The target was an Immunity protein 30 domain-containing protein from Morganellaceae. Its site was a mostly helical surface, rich in acidic side chains, with aromatic rings, methionines and a few basic residues among them.

Target sequence: MMEKSIAVLREQLDNYIQNGYLDINSFDNPDDEAAEALTELSCTDKALCEQYCRLILESSEIGDTYLDSRCLAHLFDLNKKYSLEYVQKNVLNMSAPVLEATMEGLDMYSKTPFRTHFSTELIVNIKKRYDELASDDAIKDMLDYSYEWFERMYLIPAGLPKD

The binder was a 70-residue minibinder with two helices joined by a loop.

Starting sequence: MIEDFTEEEEEELEEEEEEEEAEEVLERLIRYFLRYMEMFEDGKFLASKDARRFLFSKLSLIILKMIRAL

Predicted complex (target, then binder):
């Protein structure tokens, strides 16, 4: 695979943000192409990757929910304090892909000191949002593995009702 | 009451915790990878374009994170 320079990745992501595509001649889904460019950038310039992820994730006009989920997954690695603030603010309105990334992010830190920053309120709100979304069987299939680990690592130890 | 750690001892504990975090992160990544591979093999997501996009997105990110952990 040919690695693109940071300057090329920046130009492509700026174009995606402004115009909705990285390469006007591509037949691929531009949101998936943006996700790939962010992954490449995460290997070479983490700070710039974080900047784009935050911009995309905070915009209702840029990218679809799967790109938002990818951005949040990167941000849990790149800036866990920002990610905590984001999930606390947004959990009750999350789409399923973003909620799944949220639960994976909490699981990633479940045996670390950072875990103490995940409040009881956040844990309760994750359960509430899961209950709302999981009434659809396809969405339940998407969420259940991450939710089992969320239950095991957070909900049960906190003494909160499972249902 | 036992005295707290010195600044040097705190740095050593933080480094040890970070190494343990990396091992736990890799174990979790492998666990999620295997689960999503099972979902792919089970075929539950093959009937939906959205499910395929979710699955491929998770697998590609998890593979990258595992490579970086090695």
């Amino acid at each position: 695979m040919m690695e693109k320079s940071i300057a090329v990745l920046r130009e492509q992501l700026d174009n995606y943000i402004q115009n909705g595509y990285l390469d006007i001649n591509s037949f691929d889904n531009p949101d998936d192409e943006a996700a790939e460019a962010l992954t490449e950038l995460s290997c070479t310039d983490k700070a710039l990757c974080e900047q784009y992820c935050r911009l995309i994730l905070e915009s209702s006009e840029i990218g679809d929910t799967y790109l938002d989920s990818r951005c949040l997954a990167h941000l849990f690695d790149l800036n866990k304090k920002y990610s905590l603030e984001y999930v606390q603010k947004n959990v009750l309105n999350m789409s399923a892909p973003v909620l799944e990334a949220t639960m994976e992010g909490l699981d990633m830190y479940s045996k670390t000191p950072f875990r103490t920053h995940f409040s009881t309120e956040l844990i309760v709100n994750i359960k509430k949002r899961y209950d709302e979304l999981a009434s659809d069987d396809a969405i339940k299939d998407m969420l259940d593995y991450s939710y089992e680990w969320f239950e095991r690592m957070y909900l049960i130890p906190a003494g909160l009702p499972k249902d | 009451m036992i005295e707290d750690f010195t600044e040097e001892e705190e740095e050593e504990l933080e480094e040890e915790e970070e190494e343990e975090e990396a091992e736990e992160v890799l174990e979790r990544l492998i666990r999620y990878f295997l689960r999503y591979m099972e979902m792919f093999e089970d075929g539950k997501f093959l009937a939906s374009k959205d499910a395929r996009r979710f699955l491929f997105s998770k697998l590609s990110l998890i593979i990258l994170k595992m490579i970086r952990a090695l």

Structures and outcomes alike were computed rather than measured, with each change judged by how a prediction of the complex rated its interface. Every variant was made by swapping binder residues in the running best.

The first variant combined V25K and M39K, and the modelled interface deteriorated sharply. Both positions lay in the binder's first helix, where Val25 had grazed target Met108 and Met39 had grazed target Asp141. With charges replacing these hydrophobic side chains, the binder could not be placed reliably, and neither swap could be singled out.

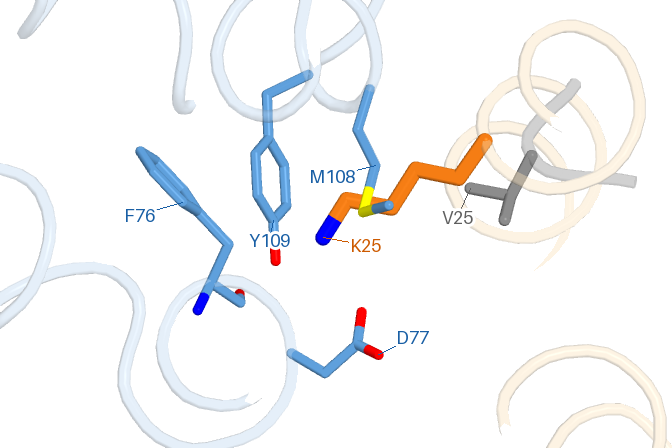
V25K near target Asp77, Met108 and Tyr109, with the variant laid onto the earlier pose, the old side chain gray, the new one orange and target residues blue. Only one of the repeated predictions is pictured each time, with dashes for its possible hydrogen bonds; a bond that most other predictions lack is treated as absent in the text.

E10W, E21I and V25K together were disfavored by the calculation. Along the binder's first helix, Glu10 had lacked a steady partner, Glu21 had rested on target Thr112, and Val25 had brushed target Met108. No dependable pose emerged to show what their replacements did.

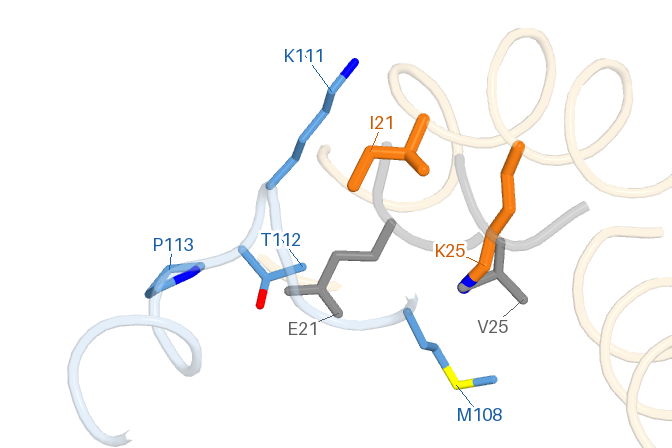
E21I and V25K, overlaid on the earlier pose, near target Met108, Thr112 and Pro113.

With F5Y, E10W and R28H, the modelled interface deteriorated. Binder Phe5, in the opening loop, and Glu10 had made no steady contact, but Arg28 in the first helix had formed a salt bridge with target Asp107 and a hydrogen bond to target Ser110. Histidine is shorter and mostly neutral, though the uncertain pose left its part in the result unknown.

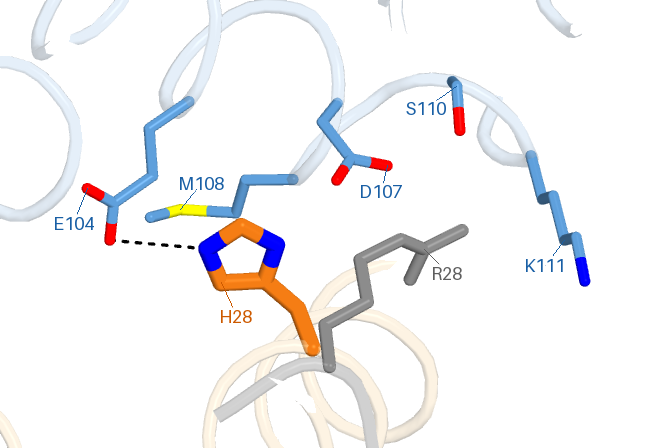
R28H among target Glu104, Asp107, Met108 and Ser110.

V25K alone was strongly disfavored. Binder Val25 had only skimmed target Met108, yet this swap sufficed to leave the binder without a settled position. A long, charged side chain was probably hard to accommodate beside that methionine. The starting design remained the running best.

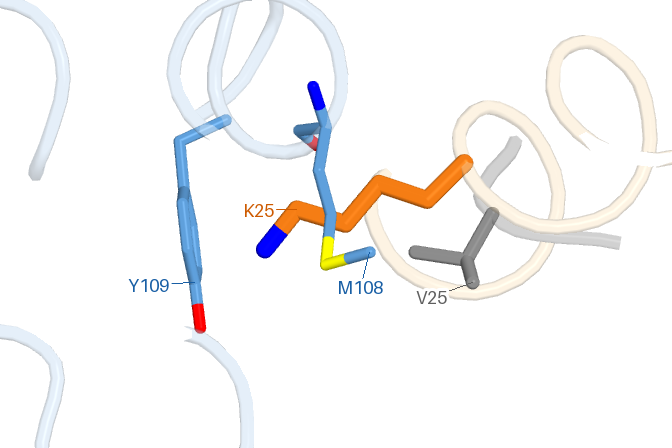
V25K, superposed on the earlier pose, beside target Met108 and Tyr109.

The next variant carried E10W, R28H and R35Y, and the modelled interface improved. Binder Trp10 lay against target Lys81, Phe114 and His117, while binder Phe5 and Leu13 picked up target His117 and Pro113, respectively. Binder His28 gave up the arginine's salt bridge but kept its packing on target Asp107 and Met108 and hydrogen-bonded to Glu104. Binder Tyr35 rested on target Tyr145, as the arginine had.

Broader packing along the first helix was a plausible explanation. However, E10W and R28H had been disfavored alongside F5Y, so context mattered, and no swap earned the credit alone. All three were carried forward.

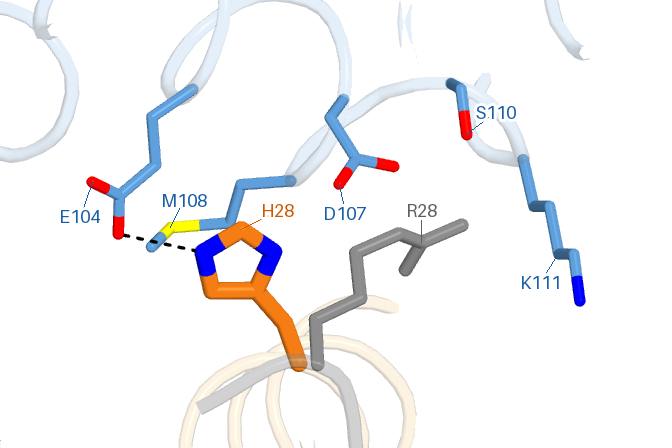
R28H with target Glu104, Asp107, Met108 and Lys111.

Y32S was favored by the calculation and joined the running best. In the binder's first helix, Tyr32 had packed against target Glu104 and Tyr145 and hydrogen-bonded to Asp107. Serine instead hydrogen-bonded to target Tyr145, with a backbone bond as well, and binder Tyr36 settled against the same ring. Removing bulk probably let the helix fit around that tyrosine, outweighing the salt bridges lost from binder Arg31 and Lys58 to target Asp107 and Glu104.

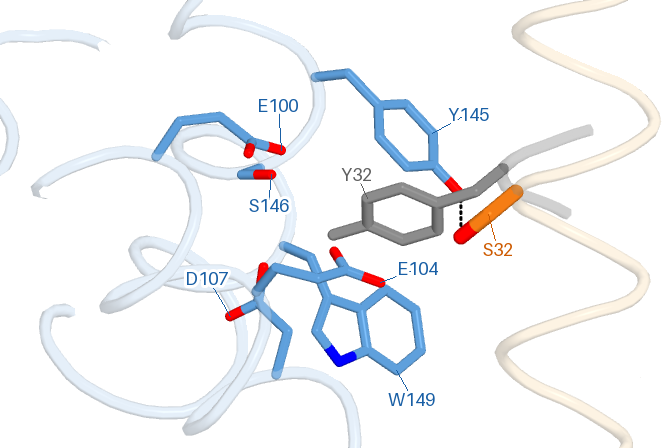
Y32S beside target Glu104, Asp107, Tyr145 and Trp149.

R53M made the modelled interface deteriorate badly. From the second helix, binder Arg53 had formed salt bridges with target Asp32 and Asp64 and leaned on Tyr66. Methionine scarcely reached target Asp32, and new packing of binder Phe54 on target Tyr66 did not compensate. This acidic patch appeared to need a positive charge, which a long neutral chain could not supply.

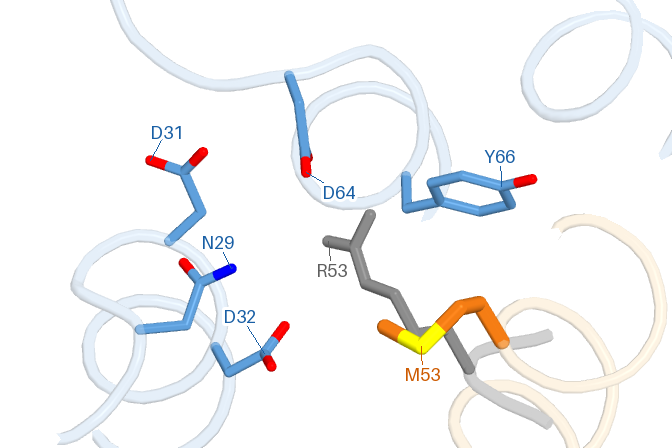
R53M facing target Asp32, Asp64 and Tyr66.

Pairing E7Q with S57G improved the modelled interface, and both swaps were kept. Binder Gln7, early in the first helix, just brushed target Lys81. In the second helix, Gly57 lost the serine's hydrogen bonds to target Arg70, binder Leu61 shifted from that arginine to target Ala73, and binder Arg53 added packing on target Asp32. Glycine usually costs helix stability, but here it may have made room for a better fit. Neither swap was tested alone.

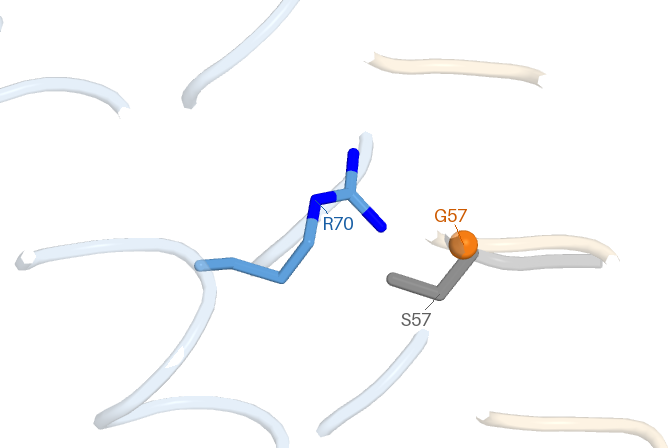
S57G next to target Arg70.

The calculation disfavored E21I, V25K and L64V in combination. Binder Glu21 had by now acquired a salt bridge to target Lys80 and packing on Tyr109; isoleucine retained only the contact with target Thr112. Binder Lys25 found a salt bridge to target Asp77 and a hydrogen bond to Tyr109, while Val64 in the binder's second helix kept the leucine's contact with target Thr39. The new bonds may not have repaid the loss of the glutamate and the cost of taking lysine out of water.

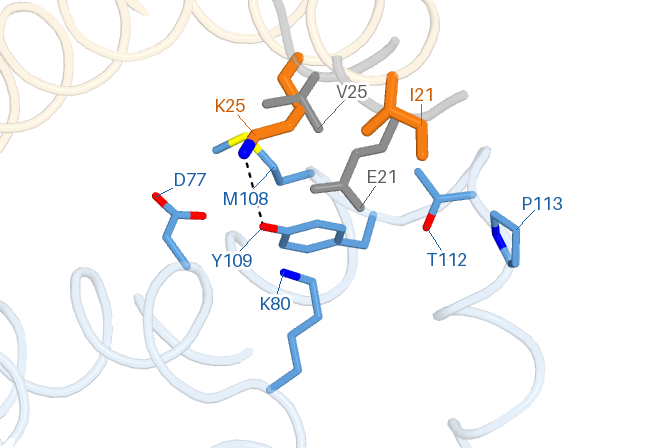
E21I and V25K among target Asp77, Lys80, Tyr109 and Thr112.

I2M, F5Y and E9Q left the modelled interface about as good as before and were not retained. Binder positions 2 and 9 had no steady partner with either side chain. Binder Tyr5 lost the phenylalanine's contact with target His117, suggesting that this peripheral packing contributed little.

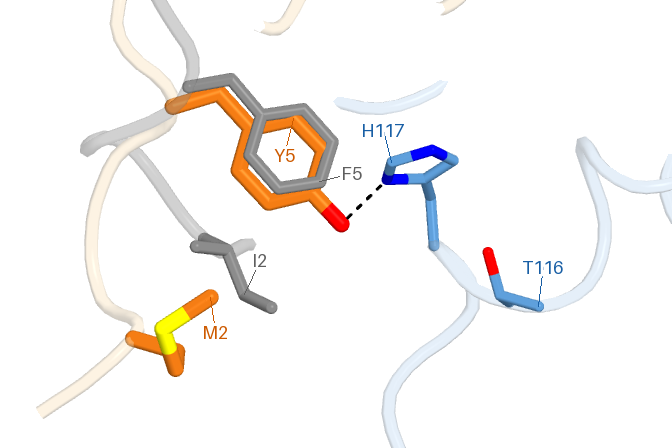
F5Y and I2M, with target Thr116 and His117.

S60A was neither favored nor disfavored, so the serine stayed. In the binder's second helix, Ser60 had only skirted target Glu36 and Arg70, and alanine still brushed the arginine. The hydroxyl seemed dispensable at this stage.

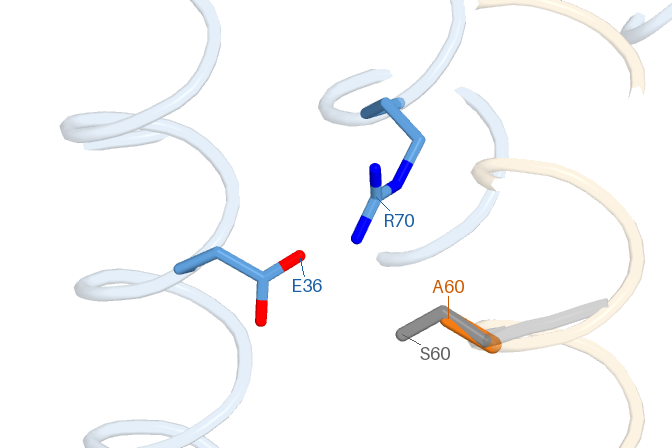
S60A near target Glu36 and Arg70.

After E21V, the modelled interface deteriorated steeply. Valine kept none of binder Glu21's contacts with target Lys80, Tyr109 and Thr112. Further along the helix, binder Val25 lost its packing on target Tyr109, as did binder His28 on target Glu104 and Met108. New contacts from binder Glu14 and Glu24 did not offset this. The glutamate's reach and charge probably helped hold this whole stretch in place.

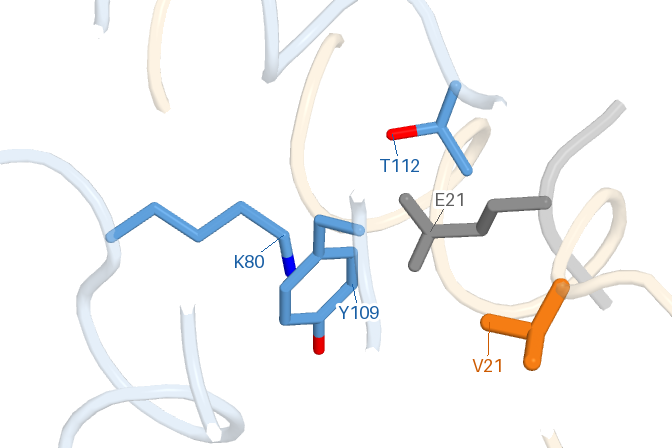
E21V opposite target Lys80, Tyr109 and Thr112.

A variant with E17I, R31L and F45H was disfavored. In the first helix, binder Ile17 packed against target Lys80, Tyr109 and Phe114 but lost the glutamate's contact with target Pro113 and its hydrogen bond to the Phe114 backbone. Binder Leu31 stayed on target Trp149 and gained a backbone hydrogen bond to target Tyr145, while binder Ser32 lost a hydrogen bond to that residue. In the connecting loop, binder His45 hardly met target Asp141, where phenylalanine had packed. Any of these losses could have contributed.

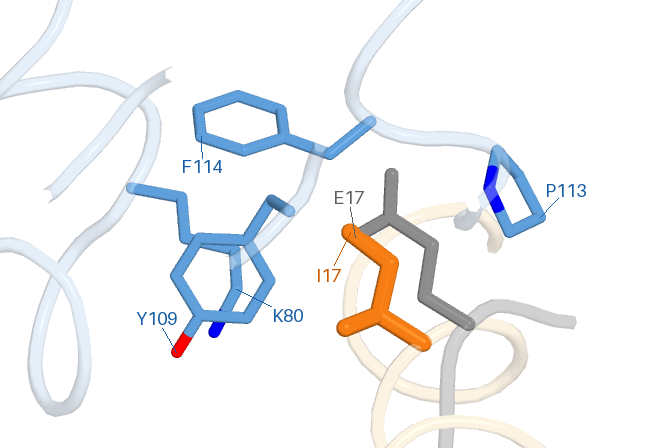
E17I among target Lys80, Tyr109, Pro113 and Phe114.

Y35F, K58L and K65I brought a large deterioration in the modelled interface. On the second helix, binder Lys58 had paired with target Glu100, and binder Lys65 with target Asp77 and the backbone of Ala73. Binder Tyr35 had lain on target Tyr145. The variant had no trustworthy pose; removing positive charges opposite acids seemed a likelier cause than removing the tyrosine hydroxyl, but the swaps were not separated.

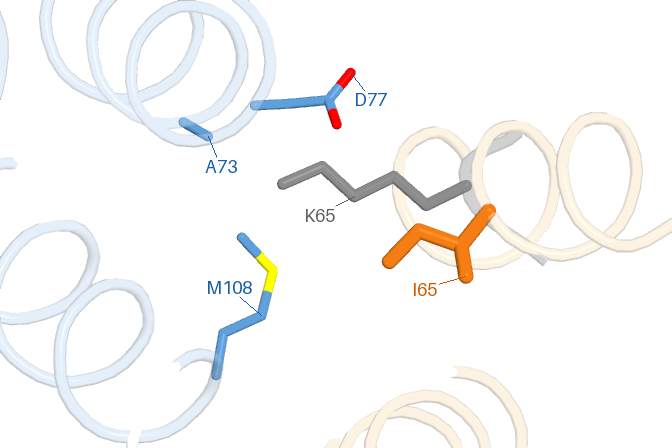
K65I beside target Ala73, Asp77 and Met108.

The calculation was essentially indifferent to I2M with F40Y, and neither was kept. Binder position 2, in the opening loop, and position 40, in the first helix, made no lasting contact before or after. A new hydrogen bond from binder Arg68 to the backbone of target Ser42 brought no evident benefit.

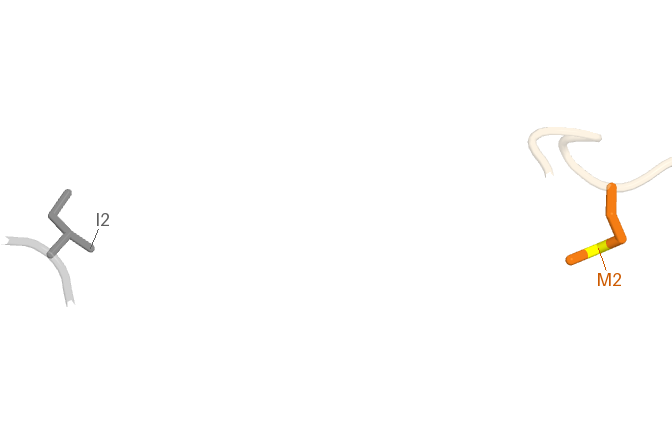
I2M, with the old binder laid onto the new pose and no target residue near enough to draw.

F5Y by itself made no appreciable difference, and the running best stood. This time binder Tyr5 kept the packing on target His117 and added a hydrogen bond to it. At the rim of an interface, such a bond may do little more than replace one with water.

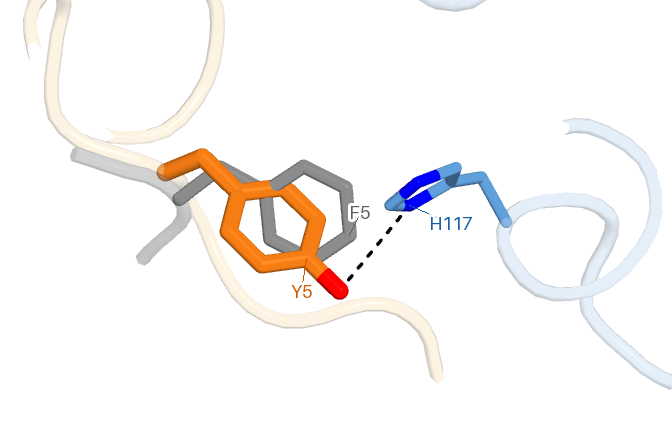
F5Y next to target His117.

E20L, R31W and R53M together were heavily disfavored. In the first helix, binder Glu20 had rested on target Pro113, and binder Arg31 on target Trp149. The variant could not be positioned with confidence. Losing binder Arg53's salt bridges to target Asp32 and Asp64 might have been enough, given the result for R53M alone, so the other swaps could not be judged.

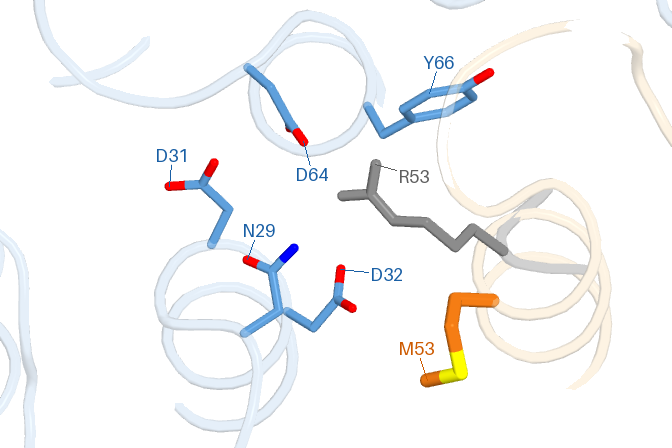
R53M with target Asp31, Asp32, Asp64 and Tyr66.

The best design overall carried E7Q, E10W, R28H, Y32S, R35Y and S57G. The calculation favored it greatly over the start, and its interface was predicted with confidence.

Final sequence: MIEDFTQEEWEELEEEEEEEEAEEVLEHLIRSFLYYMEMFEDGKFLASKDARRFLFGKLSLIILKMIRAL

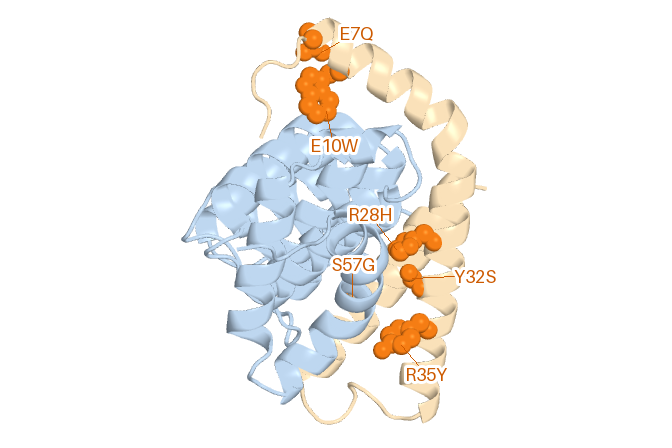
The whole final complex, with the target pale blue, the binder pale orange and side chains that differ from the start as orange spheres.

On the binder's second helix, the predictions favored positive side chains facing the target's acids. The clearest case was binder Arg53 against target Asp32 and Asp64. Binder Lys58 and Lys65, opposite target Glu100 and Asp77, fitted the pattern, though they were changed only as part of a group. Glycine at binder position 57, beside target Arg70, was favored together with Gln7.

On the first helix, the predictions favored glutamate at position 21 to reach target Lys80, a compact hydrophobic residue at 25 against target Met108 and Tyr109, and a small hydrogen-bonding residue at 32 beside target Tyr145. Binder Trp10, His28 and Tyr35 were favored as a set, placing rings against target Phe114, Met108 and Tyr145, respectively.

They argued against lysine at binder position 25, even when it found polar partners, and against trading the charged residues at 21 and 53 for the hydrophobic ones tried. Conservative swaps at binder positions 2, 5, 9, 40 and 60 offered little. What the predictions favored overall was complementary charge at a few anchoring positions, with side chains between them sized to fit the target's surface.